Q: The target is bacterial acyl carrier protein: MMSLEQVFANALGIELATVNDALAYNSIPQWDSVAHMGLIAQLEDAYGMLLDTDDIIDMSSVGKAREILAKYDVVL

The starting antibody, numbered sequentially along each chain, is: VH: EVQLVESGGGLVQPGGSLRLSCAASGFTSNYRALHWVRQAPGKGLEWVASITRVTGPTSYADSVKGRFTISADTSKNTAYLQMNSLRAEDTAVYYCAREDRFLIKIDNGEYLERRTYWGQGTLVTVSS VL: DIQMTQSPSSLSASVGDRVTITCRASQSIRSNLAWYQQKPGKAPKLLIYSASYLASGVPSRFSGSRSGTDFTLTISSLQPEDFATYYCQQYSSHAQTFGQGTKVEIK

The two are predicted to dock like this:
Amino acid sequence: MMSLEQVFANALGIELATVNDALAYNSIPQWDSVAHMGLIAQLEDAYGMLLDTDDIIDMSSVGKAREILAKYDVVL
Amino acid sequence: EVQLVESGGGLVQPGGSLRLSCAASGFTSNYRALHWVRQAPGKGLEWVASITRVTGPTSYADSVKGRFTISADTSKNTAYLQMNSLRAEDTAVYYCAREDRFLIKIDNGEYLERRTYWGQGTLVTVSS
Amino acid sequence: DIQMTQSPSSLSASVGDRVTITCRASQSIRSNLAWYQQKPGKAPKLLIYSASYLASGVPSRFSGSRSGTDFTLTISSLQPEDFATYYCQQYSSHAQTFGQGTKVEIK
């Protein structure tokens, strides 16, 4: 299972070393609304689950993503 | 513009096999899943199978599990439903449906738009 | 499996009437509920997604709402083109289910 940080790095096209819990939606040009949907799809594929609409919209940072995925019993 | 066309339906005897195809205009980053949904004559809609993105998980209704297999081939922009051990109760129009998701910006936030695209359906008749 | 109980199975109404159709889920599906319209010989058409969001190109007389596991489709003023069969669909998990359908007929 790929780490959360690696999924983010791959989906956003950024270096793994720059991915931390503080990284936020729209805080870098690589994480805009279009990239967000690609990221969501890759998270769902990587962890074998479907995110609810509210959770997709609320996923505003890597740290938030960790909290949200815990609701789906994803072991990180 | 997403367009879906089903093919491969026809008349088959019980115990036989058919392979349905769903030709799509392409797969994009907004593509979430492809589904097969059937409708027996005069009856309601019944979900049959799904594939989440090309490489993602598959799922099946209990009524078809072990007999039907959903797959996709991105090189041909086509999804398939392999139907084995067919029974009279499998008689239906089979639709393929594609689900896409879009994040839409508005004045004071974002919302998630879900779009679905459906083919015209292909008839499968299982009869002696 | 999540069961979707849709009611009524049919109804008769006149143009201009307010129509409500309900679905109940057997367990929580959050807001992962869609409403479809289907006319004879045609594929279903998405009306409502995420319980309450109007699909693109769908007239504003259609609306959806959620209270817990209870979901309602409302047509505020029925038009001639609205005579059709309506289905709810849950998409909360990998296994999806449709309600039994509601046929809306002209009185």

A: All structures and binding effects here are computed, and none has been checked by experiment.

Q: What does heavy-chain R101→S/L112→H do?

A: In CDR-H3, R101 lies against target M37 and forms a salt bridge with E44, while L112 contacts M37, T53 and I56. The result is a predicted loss, with no reliable pose. Making this nonpolar contact more polar may hurt, but the mutations cannot be separated.

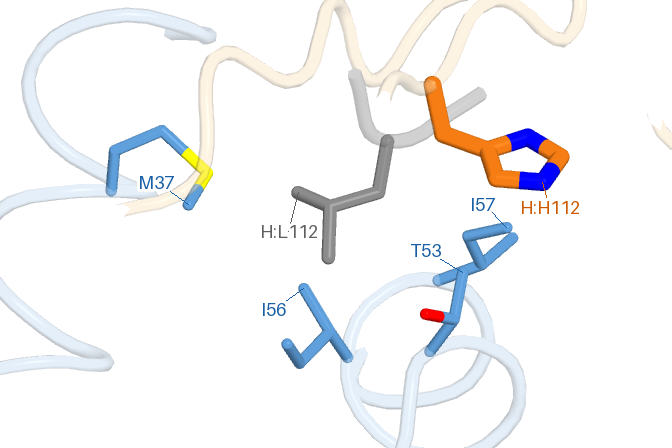
Heavy-chain L112→H near target M37, T53 and I56, with the old side chain gray, the new one orange and target residues blue. These views use one predicted model apiece and draw its polar contacts as dashes; the text counts only contacts that most of the models share.

Q: And heavy-chain K105→E/E110→P?

A: K105 grazes target N26, and E110 hydrogen-bonds to Y25. Predicted binding is about unchanged. E105 takes over the Y25 bond and touches S33, perhaps compensating for P110, which only brushes I57.

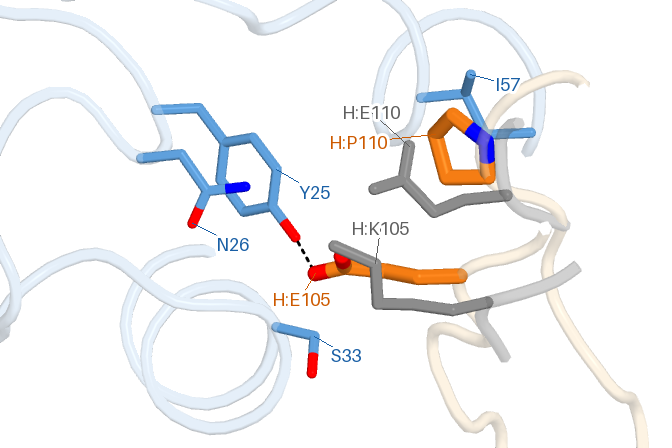
Heavy-chain K105→E/E110→P near target Y25, N26, S33 and I57.

Q: What about heavy-chain G56→F with light-chain R30→V?

A: G56 skims target D45. R30 touches D52, pairs with D55 and hydrogen-bonds to Y72, but sits near the like-charged K71. The prediction holds level. F56 adds little and V30 keeps only Y72, though new backbone bonds from heavy-chain V54 and T55 to D45 may offset the lost bridge.

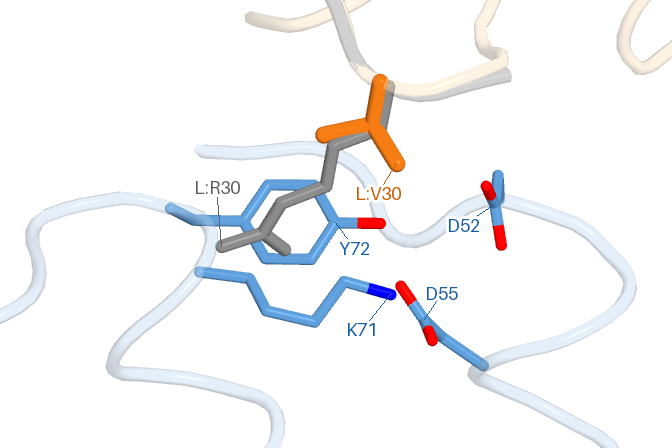
Light-chain R30→V near target D52, D55, K71 and Y72, with the old binder overlaid on the new pose.

Q: How does heavy-chain R101→N fare alone?

A: It replaces the arginine touching target M37 and E44, with no real predicted change. N101 keeps only M37, in a different pose. The E44 bridge seems dispensable, at least when the antibody can settle differently.

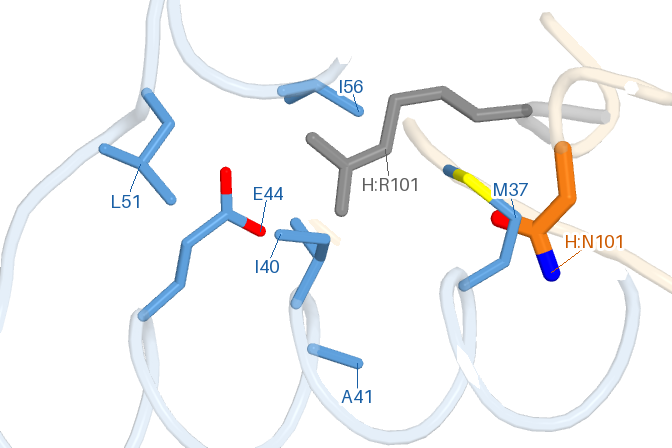
Heavy-chain R101→N near target M37 and E44.

Q: What about heavy-chain L103→F with light-chain S50→V?

A: L103 nestles against target S33, H36 and M37, and S50 hydrogen-bonds to T53. A loss is predicted, and the pose becomes uncertain. The ring may fit poorly, or the missing serine hydroxyl may matter.

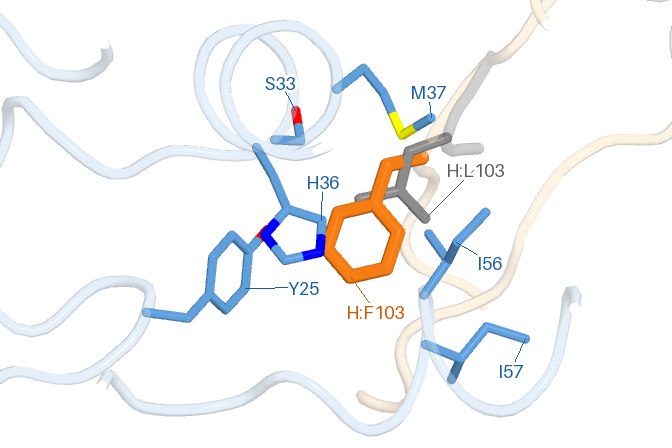
Heavy-chain L103→F near target S33, H36 and M37.

Q: And heavy-chain Y111→W?

A: Y111 hardly reaches target I57. The variant is predicted to bind about as well. The larger ring covers T53 and I57, but the pose shifts and salt bridges to E44 and D55 disappear, possibly cancelling the benefit.

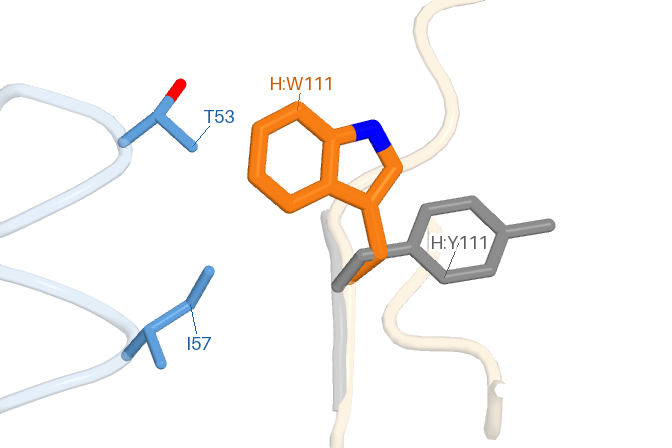
Heavy-chain Y111→W near target T53 and I57.

Q: What does heavy-chain K105→A do?

A: It trims the lysine grazing target N26, and the prediction stays flat. A105 makes no lasting contact, and although nearby contacts rearrange, the lysine appears to contribute little.

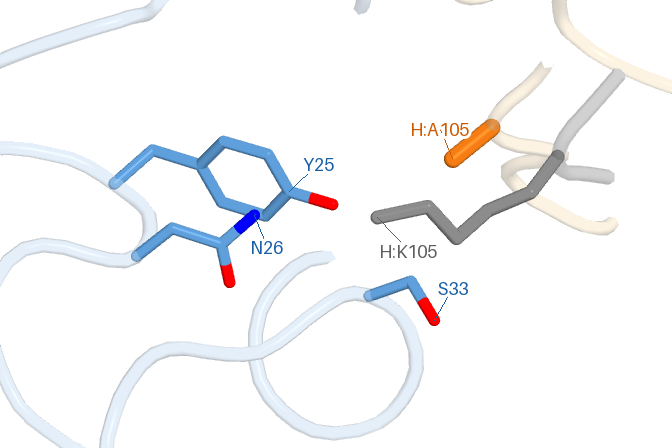
Heavy-chain K105→A near target Y25, N26 and S33.

Q: And heavy-chain R101→K/L112→Q?

A: R101 touches target M37 and E44, and L112 meets M37, T53 and I56. This brings a predicted loss and no dependable pose. Since position 101 tolerates asparagine, the polar glutamine is the likelier cause, though it is not isolated.

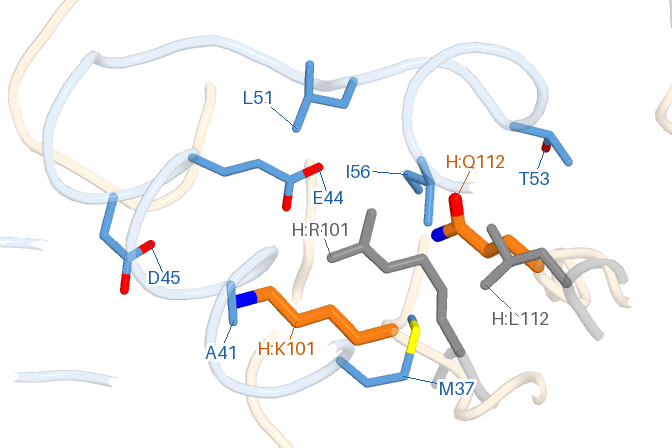
Heavy-chain R101→K/L112→Q near target M37, E44, T53 and I56.

Q: What about heavy-chain L112→V?

A: This shortens the leucine on target M37, T53 and I56. It gives a predicted gain and replaces the start as the best design so far. V112 keeps only T53 and I56, while heavy-chain E110 loses its Y25 bond and light-chain R30 its D55 bridge. Those contacts do not explain the gain, but a compact nonpolar side chain may fit more comfortably.

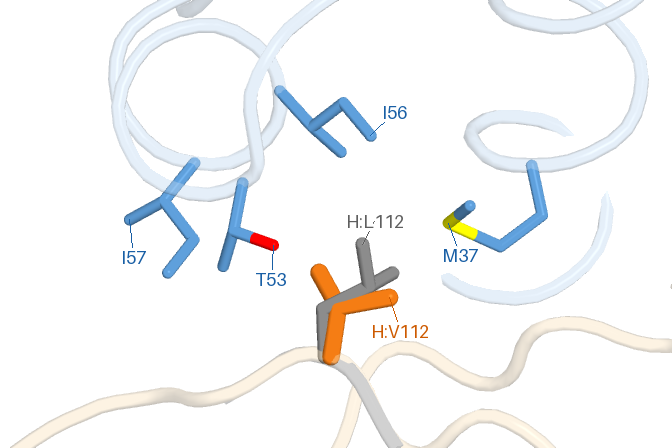
Heavy-chain L112→V near target M37, T53 and I56.

Q: On that design, what does heavy-chain E110→L with light-chain H94→F do?

A: E110 now only brushes target Y25 and I57, and H94, in CDR-L3, rests on L50. The pair yields a predicted gain and is carried forward. L110 settles on I57, and F94 spreads across G48, M49 and L50. Both put hydrophobic side chains on nonpolar surface, so either could be responsible.

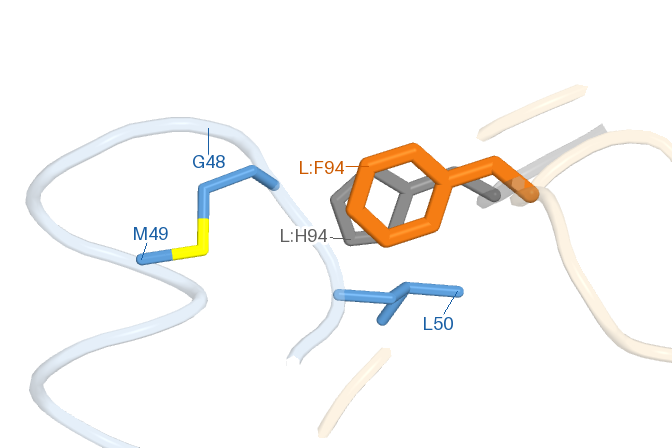
Light-chain H94→F near target G48, M49 and L50.

Q: And heavy-chain R32→Y with light-chain S93→W?

A: R32, in CDR-H1, touches target A41 and forms salt bridges with E44 and D45, while S93 skims L50. Against the best design so far, this is a predicted loss. W93 reaches M49 and L50, but Y32 has no stable contact and heavy-chain L110 leaves I57. Losing the positive charge beside two acids plausibly outweighs the added packing.

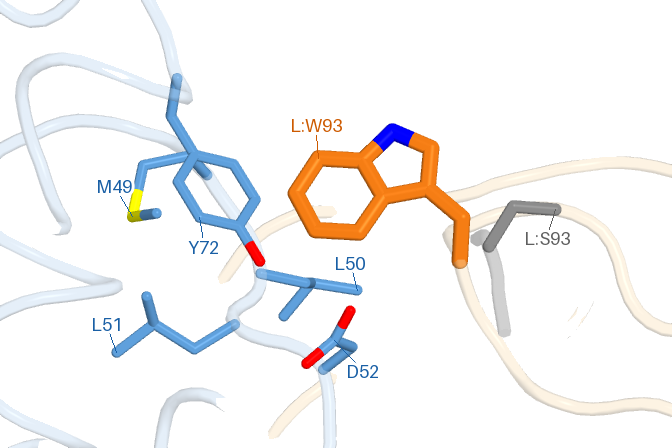
Light-chain S93→W near target M49 and L50, with the old binder overlaid on the new pose.

Q: What about heavy-chain L103→G/V112→L?

A: L103 contacts target Y25, S33, H36 and M37, and V112 sits on T53 and I56. The predicted loss is large, with no trustworthy pose. Glycine removes a side chain and may loosen the loop, probably adding to the cost of undoing the valine.

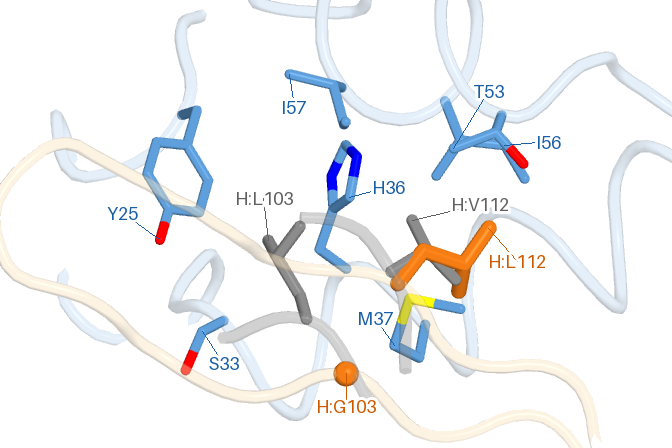
Heavy-chain L103→G/V112→L near target Y25, S33, H36, M37, T53 and I56.

Q: And heavy-chain F102→Y/V112→L?

A: F102 grazes target M37, and V112 contacts T53 and I56. The outcome is a predicted loss. Y102 finds no consistent contact, L112 regains M37, and light-chain R30 loses a bridge to D52. This fits a preference for valine at 112, though the tyrosine may contribute.

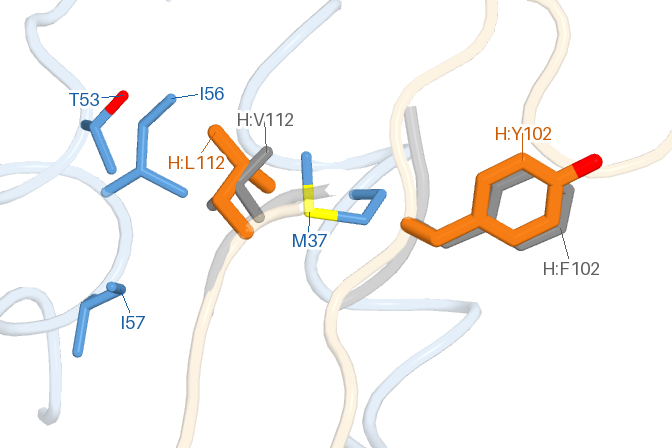
Heavy-chain F102→Y/V112→L near target M37, T53 and I56.

Q: How does heavy-chain L103→D/L110→H fare?

A: L103 lies against target Y25, S33, H36 and M37, and L110 against I57. A large loss is predicted. H110 still touches I57, but D103 retains only M37. A short, charged side chain probably suits this partly nonpolar patch badly, though the histidine could share the blame.

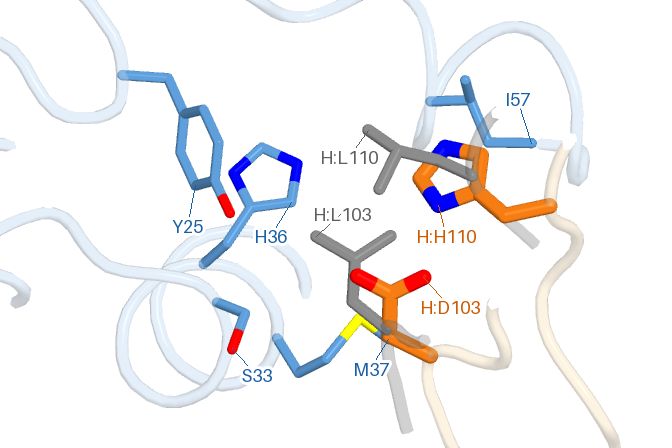
Heavy-chain L103→D/L110→H near target Y25, S33, H36, M37 and I57.

Q: What about heavy-chain P57→K with light-chain S93→T?

A: P57, in CDR-H2, rests on target D45, and S93 skims L50. This is a predicted gain, making it the best design so far. Both new residues keep those contacts, while heavy-chain V54 now packs against A41 and D45, and T55 against D45. Replacing proline may let the loop settle closer, and lysine suits an acidic surface, but no new salt bridge appears and neither mutation is isolated.

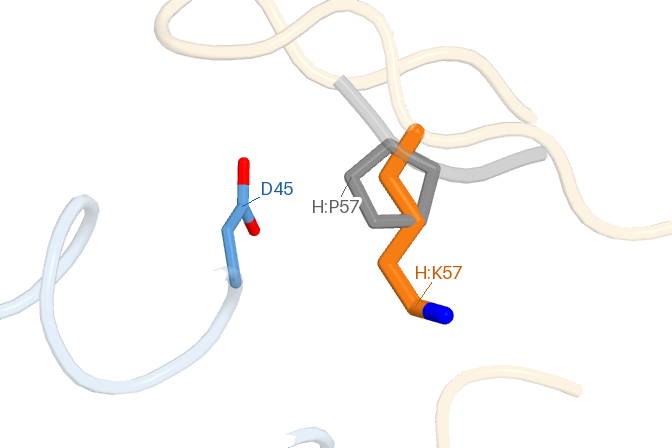
Heavy-chain P57→K near target D45.

Q: And heavy-chain T52→R with light-chain T93→S?

A: T52 hydrogen-bonds to target D45, and T93 brushes L50. The variant shows a large predicted loss. S93 still brushes L50, but R52 only grazes E44 and D45. Heavy-chain R32 loses its D45 bridge, and both it and V54 leave A41. The long arginine may crowd its neighbours despite its complementary charge.

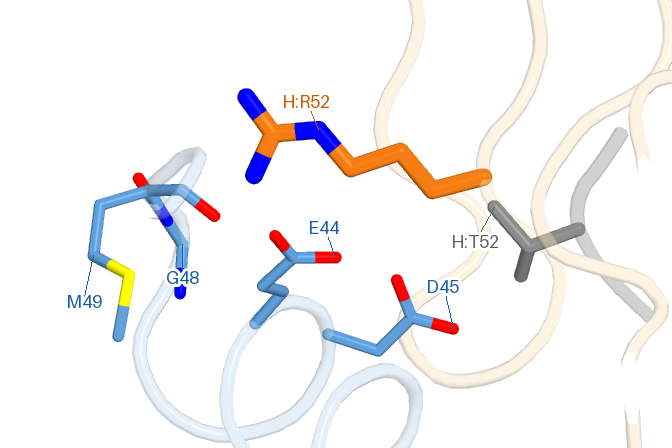
Heavy-chain T52→R near target E44 and D45.

Q: What about heavy-chain T52→R with light-chain F94→Y?

A: T52 bonds to target D45, and F94 covers G48, M49 and L50. Here too the predicted loss is large. Y94 hydrogen-bonds to D45 but keeps only L50 of its old contacts. R52 touches D45 without bonding, and heavy-chain R32 again loses A41 and its D45 bridge. The repeated pattern points to R52, though it never appears alone.

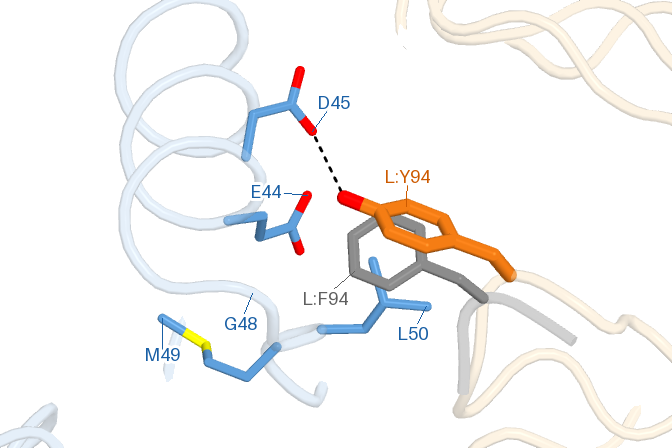
Light-chain F94→Y near target D45, G48, M49 and L50.

Q: Which design is best overall?

A: The one carrying heavy-chain P57→K/E110→L/L112→V and light-chain S93→T/H94→F. It has a confidently modelled interface and a large predicted gain over the start.

Its sequence is: VH: EVQLVESGGGLVQPGGSLRLSCAASGFTSNYRALHWVRQAPGKGLEWVASITRVTGKTSYADSVKGRFTISADTSKNTAYLQMNSLRAEDTAVYYCAREDRFLIKIDNGLYVERRTYWGQGTLVTVSS VL: DIQMTQSPSSLSASVGDRVTITCRASQSIRSNLAWYQQKPGKAPKLLIYSASYLASGVPSRFSGSRSGTDFTLTISSLQPEDFATYYCQQYSTFAQTFGQGTKVEIK

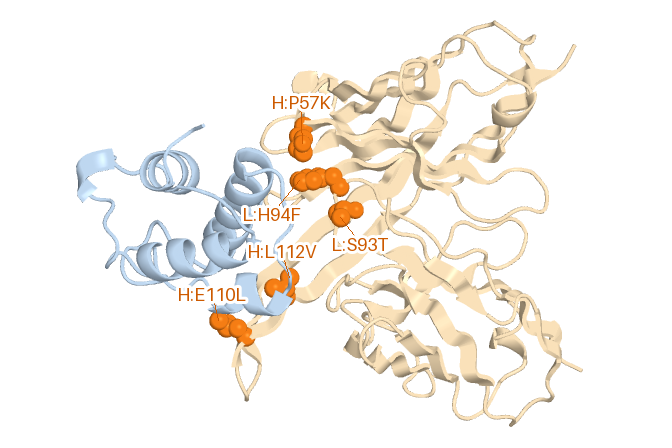
The final complex, with the target pale blue, the binder pale orange and side chains that differ from the start as orange spheres.

Q: What does this target want from a binder?

A: The predictions favor well-fitted hydrophobic side chains on its nonpolar patches: heavy-chain L103 on target Y25, S33, H36 and M37, V112 on T53 and I56, and L110 on I57, plus light-chain F94 on G48, M49 and L50. Only the valine's benefit is shown in isolation.

Around target E44 and D45, they favor heavy-chain R32 for salt bridges, small hydroxyl-bearing T52 and T55 for hydrogen bonds, and V54 and K57 packed alongside. Light-chain R30 pairs with target D52 and D55, and S50 bonds to T53, although light-chain R30 and heavy-chain R101 can each be replaced with little predicted change.

Judging mostly from paired mutations, avoid polar or larger residues at heavy-chain 112, glycine, aspartate or phenylalanine at 103, tyrosine at 32 and arginine at 52. Extra bulk or opposite charge seems to help only where it fits without displacing existing contacts.